The target is a DSBA-like thioredoxin domain-containing protein from Alphaproteobacteria.

Target sequence: MPKVSYVYDPLCGWCYGFVPALRHFVDTHPDIEIDVVPAGLIRGDRVGPYGDMLDYISKAAPKMTAVTGQPVGEAFFDMMRQDKTPMSISAPPSLAVMNMKALTSPKNVVRFAEALLVEHFMHGRDLNAAKTYDDLCDTLDLPRLNTAEIVIATEDHPTVAKTYQHALDLGVTSYPTSIVWDDAGQNRGAITSIYDPDAFASRVRQLLGTQQVPHTIS

Starting minibinder: MKFFGLDKDELKKRIEKAKEAPDPDEIIKELKDWFEKNSSEEAKELIDDYYRWGFNWDALLEEI

The two are predicted to dock like this:
Amino acid sequence: MPKVSYVYDPLCGWCYGFVPALRHFVDTHPDIEIDVVPAGLIRGDRVGPYGDMLDYISKAAPKMTAVTGQPVGEAFFDMMRQDKTPMSISAPPSLAVMNMKALTSPKNVVRFAEALLVEHFMHGRDLNAAKTYDDLCDTLDLPRLNTAEIVIATEDHPTVAKTYQHALDLGVTSYPTSIVWDDAGQNRGAITSIYDPDAFASRVRQLLGTQQVPHTIS
Amino acid sequence: MKFFGLDKDELKKRIEKAKEAPDPDEIIKELKDWFEKNSSEEAKELIDDYYRWGFNWDALLEEI
């Protein structure tokens, strides 16, 4: 079975912009598995209050929307305008995705990963709050997670460190990145900047479409 | 041509190098050192916020 390694981060604005292309691909290519790989955008010295990024994100979000069609919600900006804002830290939602991978199908993991981006960037939800995960799991009819462990996670958590190292071992330096693997497990290439649903799906098929296996007589 | 007081061609070259790096944190450090040498605080702030928003080198190159 061909596979796509979807290397992303739950706090990545461009990954939020990619959601329509990813959803379209999953819905139209059920024979290609998506492996979600959280990559650690906000770790180490980058961890900090969301309010510190308001000026930049106010300029960056419309540019992302112009390319992808994904609107960033007013609730997200309202969250950033508060005197005290949540911390921007990738480890809690990364651990949530990794725990969900152990509990459900790959397709359901993609649904969960997409929904975390939407809850955050459209609805301004705090990904450090247990209620965010409980509500989302209930809405999607997915197993509830150990939110006590998740909301305090850092990059030092063994499961988090493992997926972040995995993303580095894959050579990924930009998010989102989709690495395409054929039936034989060979790397057919990476896709980094295609947000149009039809164009993304066509590029995946193009990277795979050079495989012709002669029909054998046996 | 200049981008926040920096040579656009040189900035694009350094960003293209970052796309190829096995560890982008080292290249980000090199970019920030270069920005400081050229007294471009706006470019340093932009790279920090851009890195925190999406870590998308292609989108950054289109901005330049």

All structures and effects on binding here are computed, not measured, and reflect how a structure prediction model judges the interface.

## Design 1: E62K and E63Q

Both mutations fall at the end of the binder's fourth helix, where E62 has no steady target contact and E63 grazes the target's K63. The design is predicted to bind worse, and it cannot be placed confidently on the target. Losing negative charge near that lysine may be the cost, though the two mutations cannot be separated.

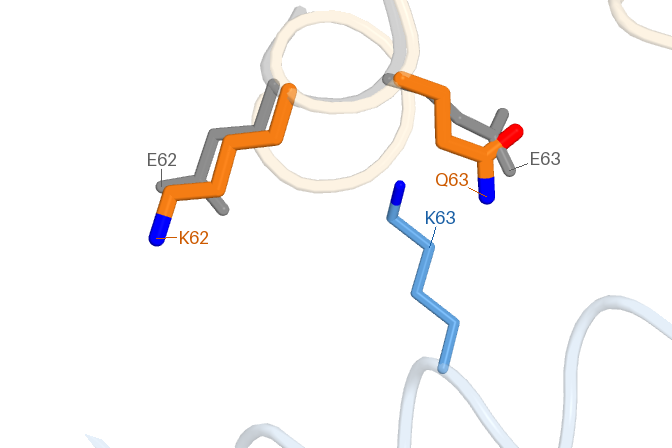
E62K and E63Q laid onto the earlier pose near target K63, with old side chains in gray, new ones in orange and target residues in blue. These views use one predicted model apiece and draw its polar contacts as dashes; the text counts only contacts that most of the models share.

## Design 2: D23S and F55P

Both are loop positions. Binder D23 has no lasting contact, while F55 lies against target L41, T173 and Y175 and hydrogen bonds through its backbone to S174 and Y175. The pair is predicted to bind better and becomes the template. S23 brushes target L168 and V172, and P55 rests on S174 and Y175, keeping the backbone bond to Y175. Proline may stiffen the loop in a useful shape, but the serine could also contribute.

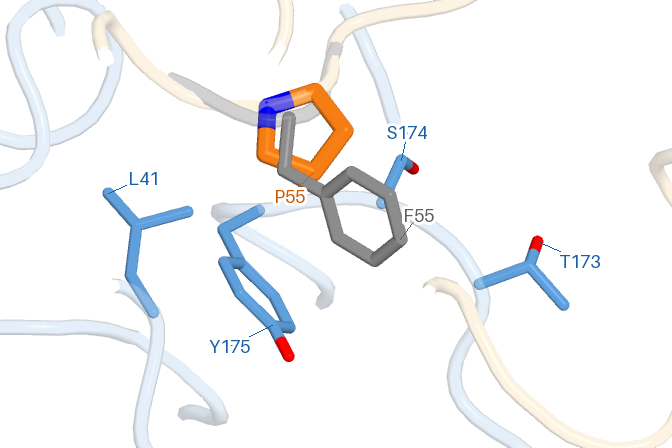
F55P beside target L41, T173, S174 and Y175.

## Design 3: R52I

R52, in the binder's third helix, lies across target I42, R46 and M53. With isoleucine, predicted binding is worse and no reliable pose emerges. A short, branched side chain probably cannot follow the path of arginine's long, flexible one.

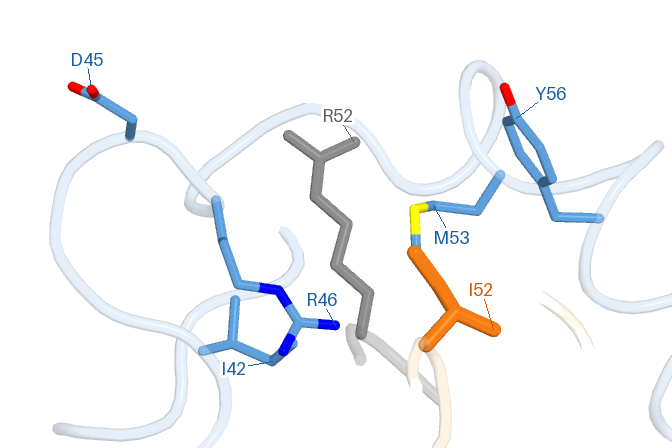
R52I among target I42, D45, R46, M53 and Y56.

## Design 4: Y50S

Binder Y50, also in the third helix, only skims target Y56. The serine version is predicted to bind better and is carried forward. S50 skims the same ring, while binder E63 trades a salt bridge with target K63 for a hydrogen bond to Y56. The large aromatic seems dispensable, and removing it may let neighboring residues settle.

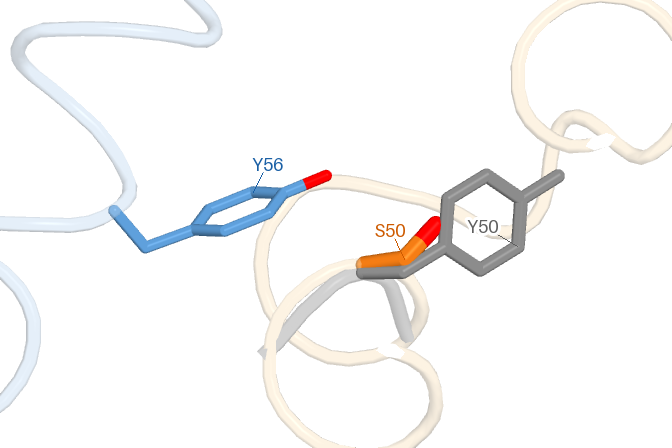
Y50S next to target Y56.

## Design 5: P24Y

P24 sits at the start of the binder's second helix, against target V172, T173 and Y175. Tyrosine is predicted to bind far worse, with no convincing placement. This close to the target's loop, there is probably no room for so large a ring.

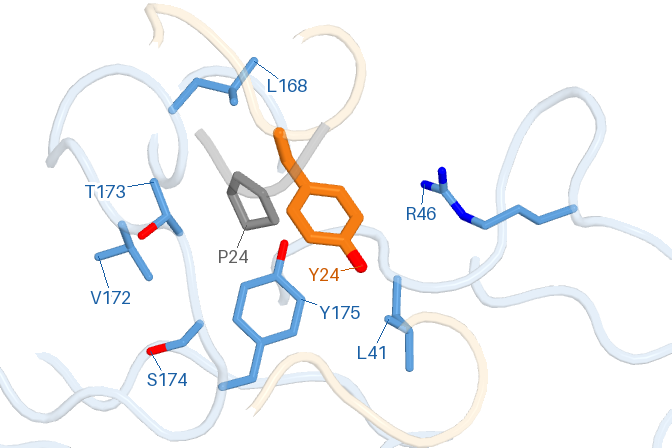
P24Y with target L41, R46, L168 and V172 through Y175.

## Design 6: I27L

One turn along, binder I27 leans on target T173. The leucine variant is predicted to bind worse. L27 still reaches T173, so the contacts do not explain the loss; isoleucine's branching may simply fit better.

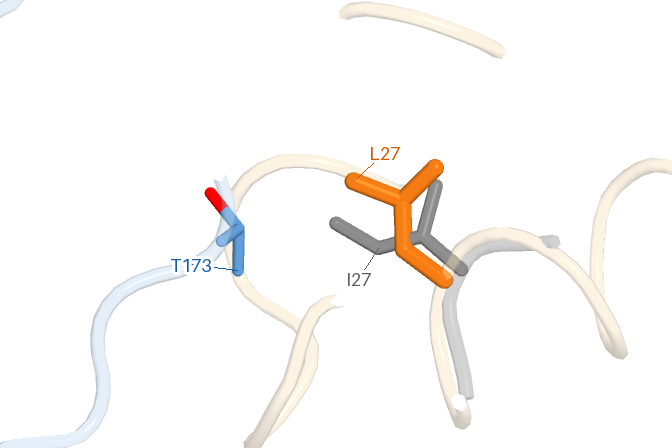
I27L against target T173.

## Design 7: P55K

In the template, P55 nestles against target L41, S174 and Y175, with a backbone hydrogen bond to Y175. Lysine is predicted to bind worse, and the pose becomes uncertain. Both phenylalanine and proline offer this patch a nonpolar ring, so a flexible, charged side chain is probably a poor match.

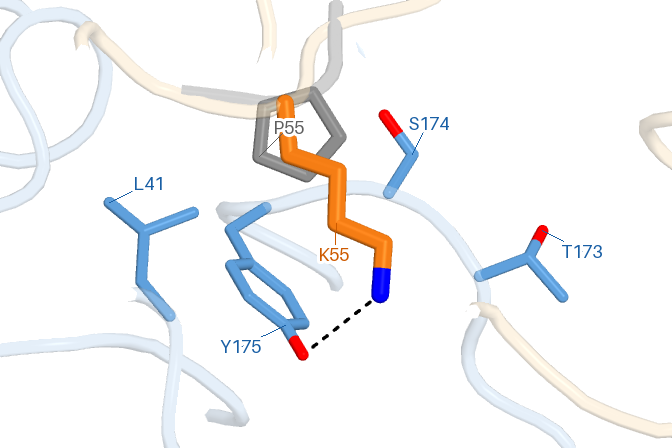
P55K facing target L41, T173, S174 and Y175.

## Design 8: P24A, A43G and D49M

Binder P24 touches target V172, T173 and Y175. In the third helix, A43 makes no steady contact and D49 lies against target Y56. Together the mutations are predicted to bind better, and all three enter the template. A24 keeps only T173, G43 stays out of contact, and M49 spans target M53 and Y56. Binder E63 also returns from Y56 to its salt bridge with target K63. Replacing a carboxylate with methionine on a greasy surface is a plausible source of the gain, but no design isolates it.

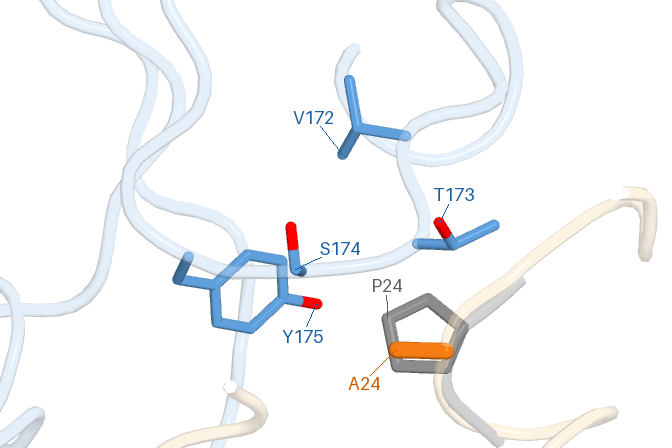
P24A alongside target V172, T173, S174 and Y175.

## Design 9: M49W

Binder M49 covers target M53 and Y56. With tryptophan, the design is predicted to bind about the same, so methionine stays. W49 keeps both contacts and extends to target D52, and binder R52 gains a hydrogen bond to the backbone of target R46. The site appears open enough to accept bulk without rewarding it.

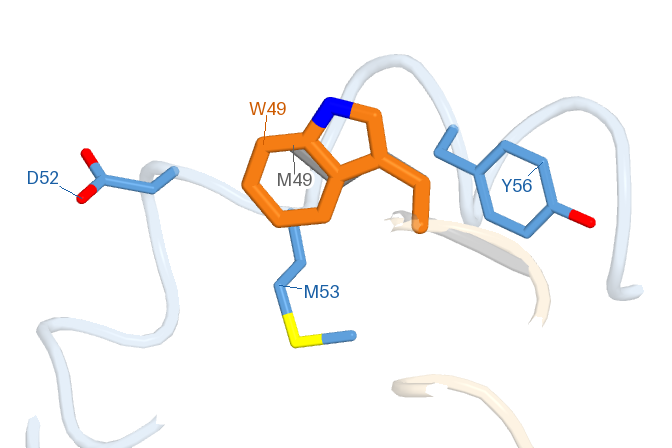
M49W over target D52, M53 and Y56.

## Design 10: S23A and N56M

Binder S23 lightly touches target L168, V172 and T173. N56, in the loop before the fourth helix, rests on target W14 and hydrogen bonds to Y195. Predicted binding is far worse, and the complex no longer takes a dependable shape. Methionine cannot replace the amide's hydrogen bonding, which makes N56M the likelier cause, although losing the serine hydroxyl may matter too.

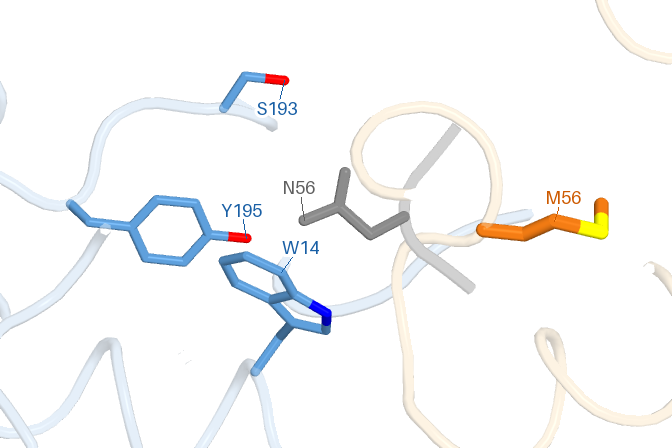
N56M near target W14, S193 and Y195.

## Design 11: I28L and A59Q

I28, in the binder's second helix, has no steady contact, and A59, in the fourth, sits against target W14. This design is predicted to bind better and takes over as the template. L28 just reaches target R46, Q59 stays on W14, and binder R52 hydrogen bonds to the R46 backbone. Glutamine may cover more of the indole ring, or leucine may adjust the helix packing; either could account for the gain.

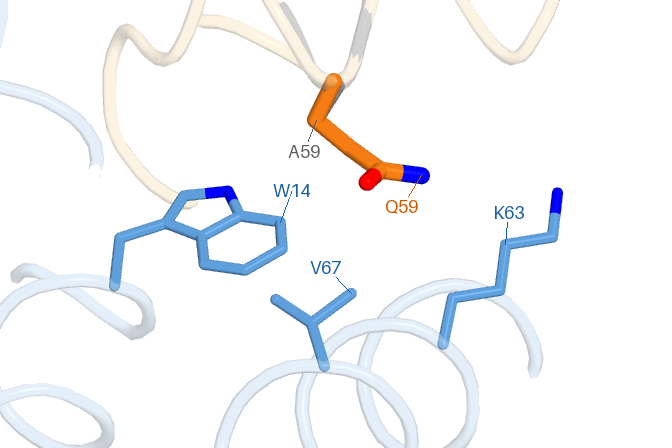
A59Q with target W14, K63 and V67.

## Design 12: R52Q

Binder R52 now combines that backbone hydrogen bond with its packing against target I42, R46 and M53. Glutamine leaves predicted binding essentially unchanged, and the template keeps arginine. Q52 loses the hydrogen bond but holds all three packing contacts. Set beside the isoleucine result, this suggests that a long, flexible stem matters more than the positive charge.

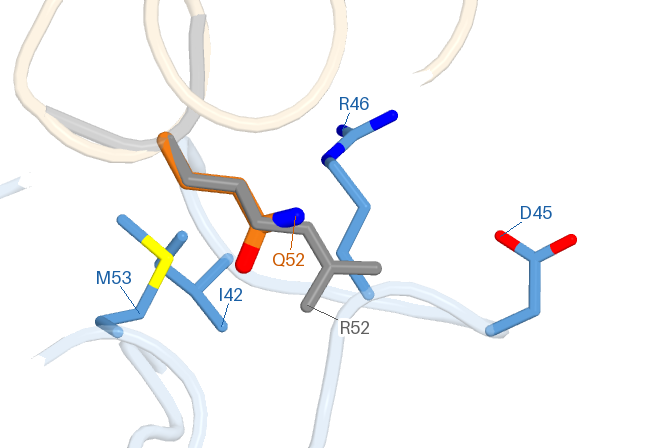
R52Q among target I42, D45, R46 and M53.

## Design 13: M49L and Y51E

In the binder's third helix, M49 contacts target M53 and Y56, and Y51 contacts target L41 and R46. The double mutant is predicted to bind worse. L49 keeps Y56 but swaps M53 for A60, and E51 retains only R46, without forming a salt bridge. Binder R52 also loses target I42 and its hydrogen bond. New contacts elsewhere, including binder D48 with target Y56, apparently do not make up for the thinner packing around L41, I42 and M53.

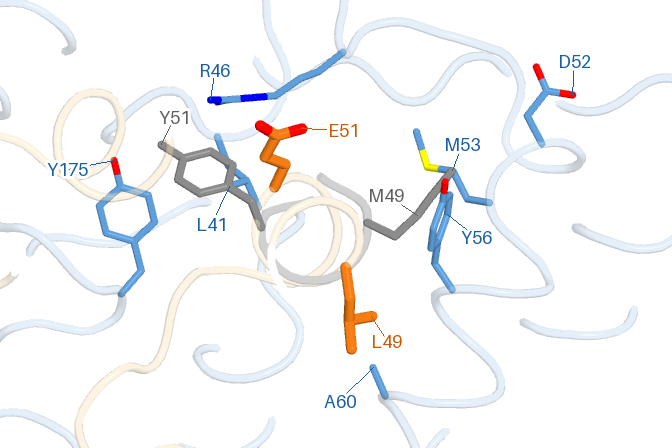
M49L and Y51E with target L41, R46, D52, M53, Y56, A60 and Y175.

## Design 14: L46E

Binder L46, in the third helix, lies against target Y56. Glutamate is predicted to bind better and joins the template. E46 touches the same tyrosine and nothing else changes, so the contacts leave the gain unexplained. Its stem may preserve the packing while the carboxylate suits a partly exposed position.

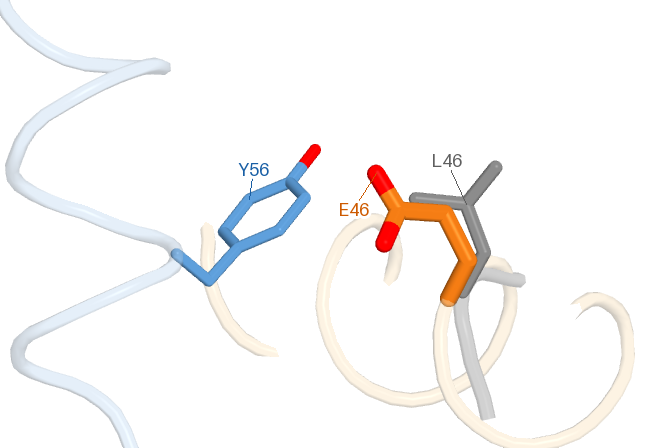
L46E beside target Y56.

## Design 15: A24I, W53F and W57A

Binder A24 touches target T173, and W57, in the fourth helix, hydrogen bonds to that residue's backbone. W53, at the end of the third helix, makes a backbone hydrogen bond to target G13 and fills a pocket lined by G13, W14, Y56, I57, A60, A61, M64 and F121. The design is predicted to bind far worse, with no trustworthy pose. Phenylalanine may underfill the pocket, alanine lacks the indole's hydrogen bond donor, and isoleucine may crowd position 24, but their shares are unknown.

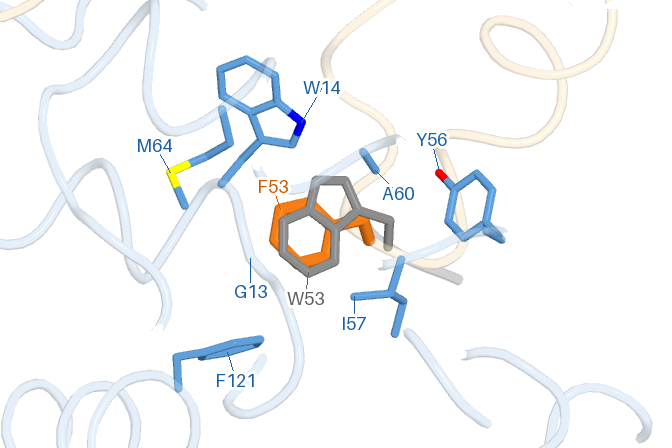
W53F amid target G13, W14, Y56, I57, A60, M64 and F121.

## Design 16: N38K

N38, at the end of the binder's second helix, has no steady contact with the target. Lysine is predicted to bind far worse, and the binder's placement becomes unreliable. Interface contacts offer no explanation. Asparagine often helps terminate a helix, so the damage may be to the binder's own fold.

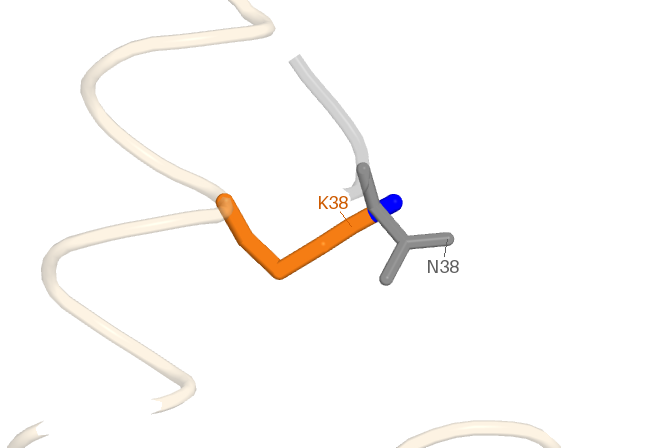
N38K laid onto the earlier pose, with no target residue close enough to draw.

## Design 17: D58Y, Q59G and E63N

All three lie in the binder's fourth helix. D58 touches and hydrogen bonds to target S193, Q59 rests on target W14, and E63 grazes target K63. The combination is predicted to bind far worse and yields no confident arrangement. Tyrosine may be too bulky beside S193, and glycine both removes a contacting side chain and tends to weaken a helix. No one mutation can be singled out.

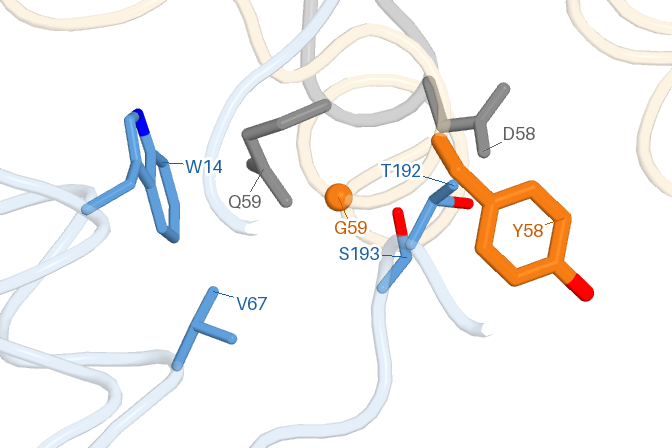
D58Y and Q59G near target W14, V67, T192 and S193.

## What the target wants

The best is design 14, which carries D23S, P24A, I28L, A43G, L46E, D49M, Y50S, F55P and A59Q. It has a confidently modelled interface and is predicted to bind far better than the starting minibinder.

Final sequence: MKFFGLDKDELKKRIEKAKEAPSADEILKELKDWFEKNSSEEGKEEIDMSYRWGPNWDQLLEEI

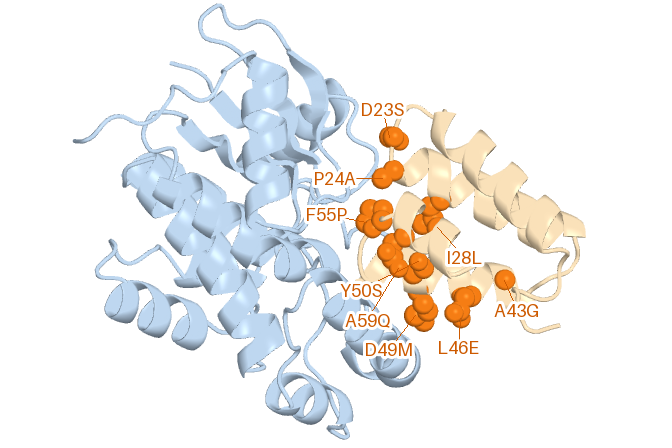
The final complex, with the target in pale blue, the binder in pale orange and side chains that differ from the start as orange spheres.

The predictions favor an interface built around binder W53, seated in the largely hydrophobic pocket between target W14, I57, M64 and F121. The binder's next few residues hold the nearby loops: P55 pairs its backbone with target Y175, N56 and D58 hydrogen bond to target S193, N56 also bonds to Y195, and W57 reaches the T173 backbone. N56 and Q59 lie against target W14. Apart from position 55, these residues were only changed in combination, so their individual importance is inferred.

Along the binder's third helix, the predictions favor methionine or tryptophan at 49 over target M53 and Y56, tyrosine at 51 against L41, and arginine or glutamine at 52 across I42, R46 and M53. Near target Y56, serine is preferred to tyrosine at binder position 50, and glutamate to leucine at 46. In the second helix, a compact residue at 24 and isoleucine at 27 suit target T173, while binder D25, never mutated, forms salt bridges with target R43 and R46.

The binder changes they disfavor are bulk at 24, isoleucine at 52, lysine at 55, and combinations that strip the hydrogen bonding side chains from 56 through 58. They also favor keeping the acidic end of the fourth helix and N38, which seems to matter without touching the target.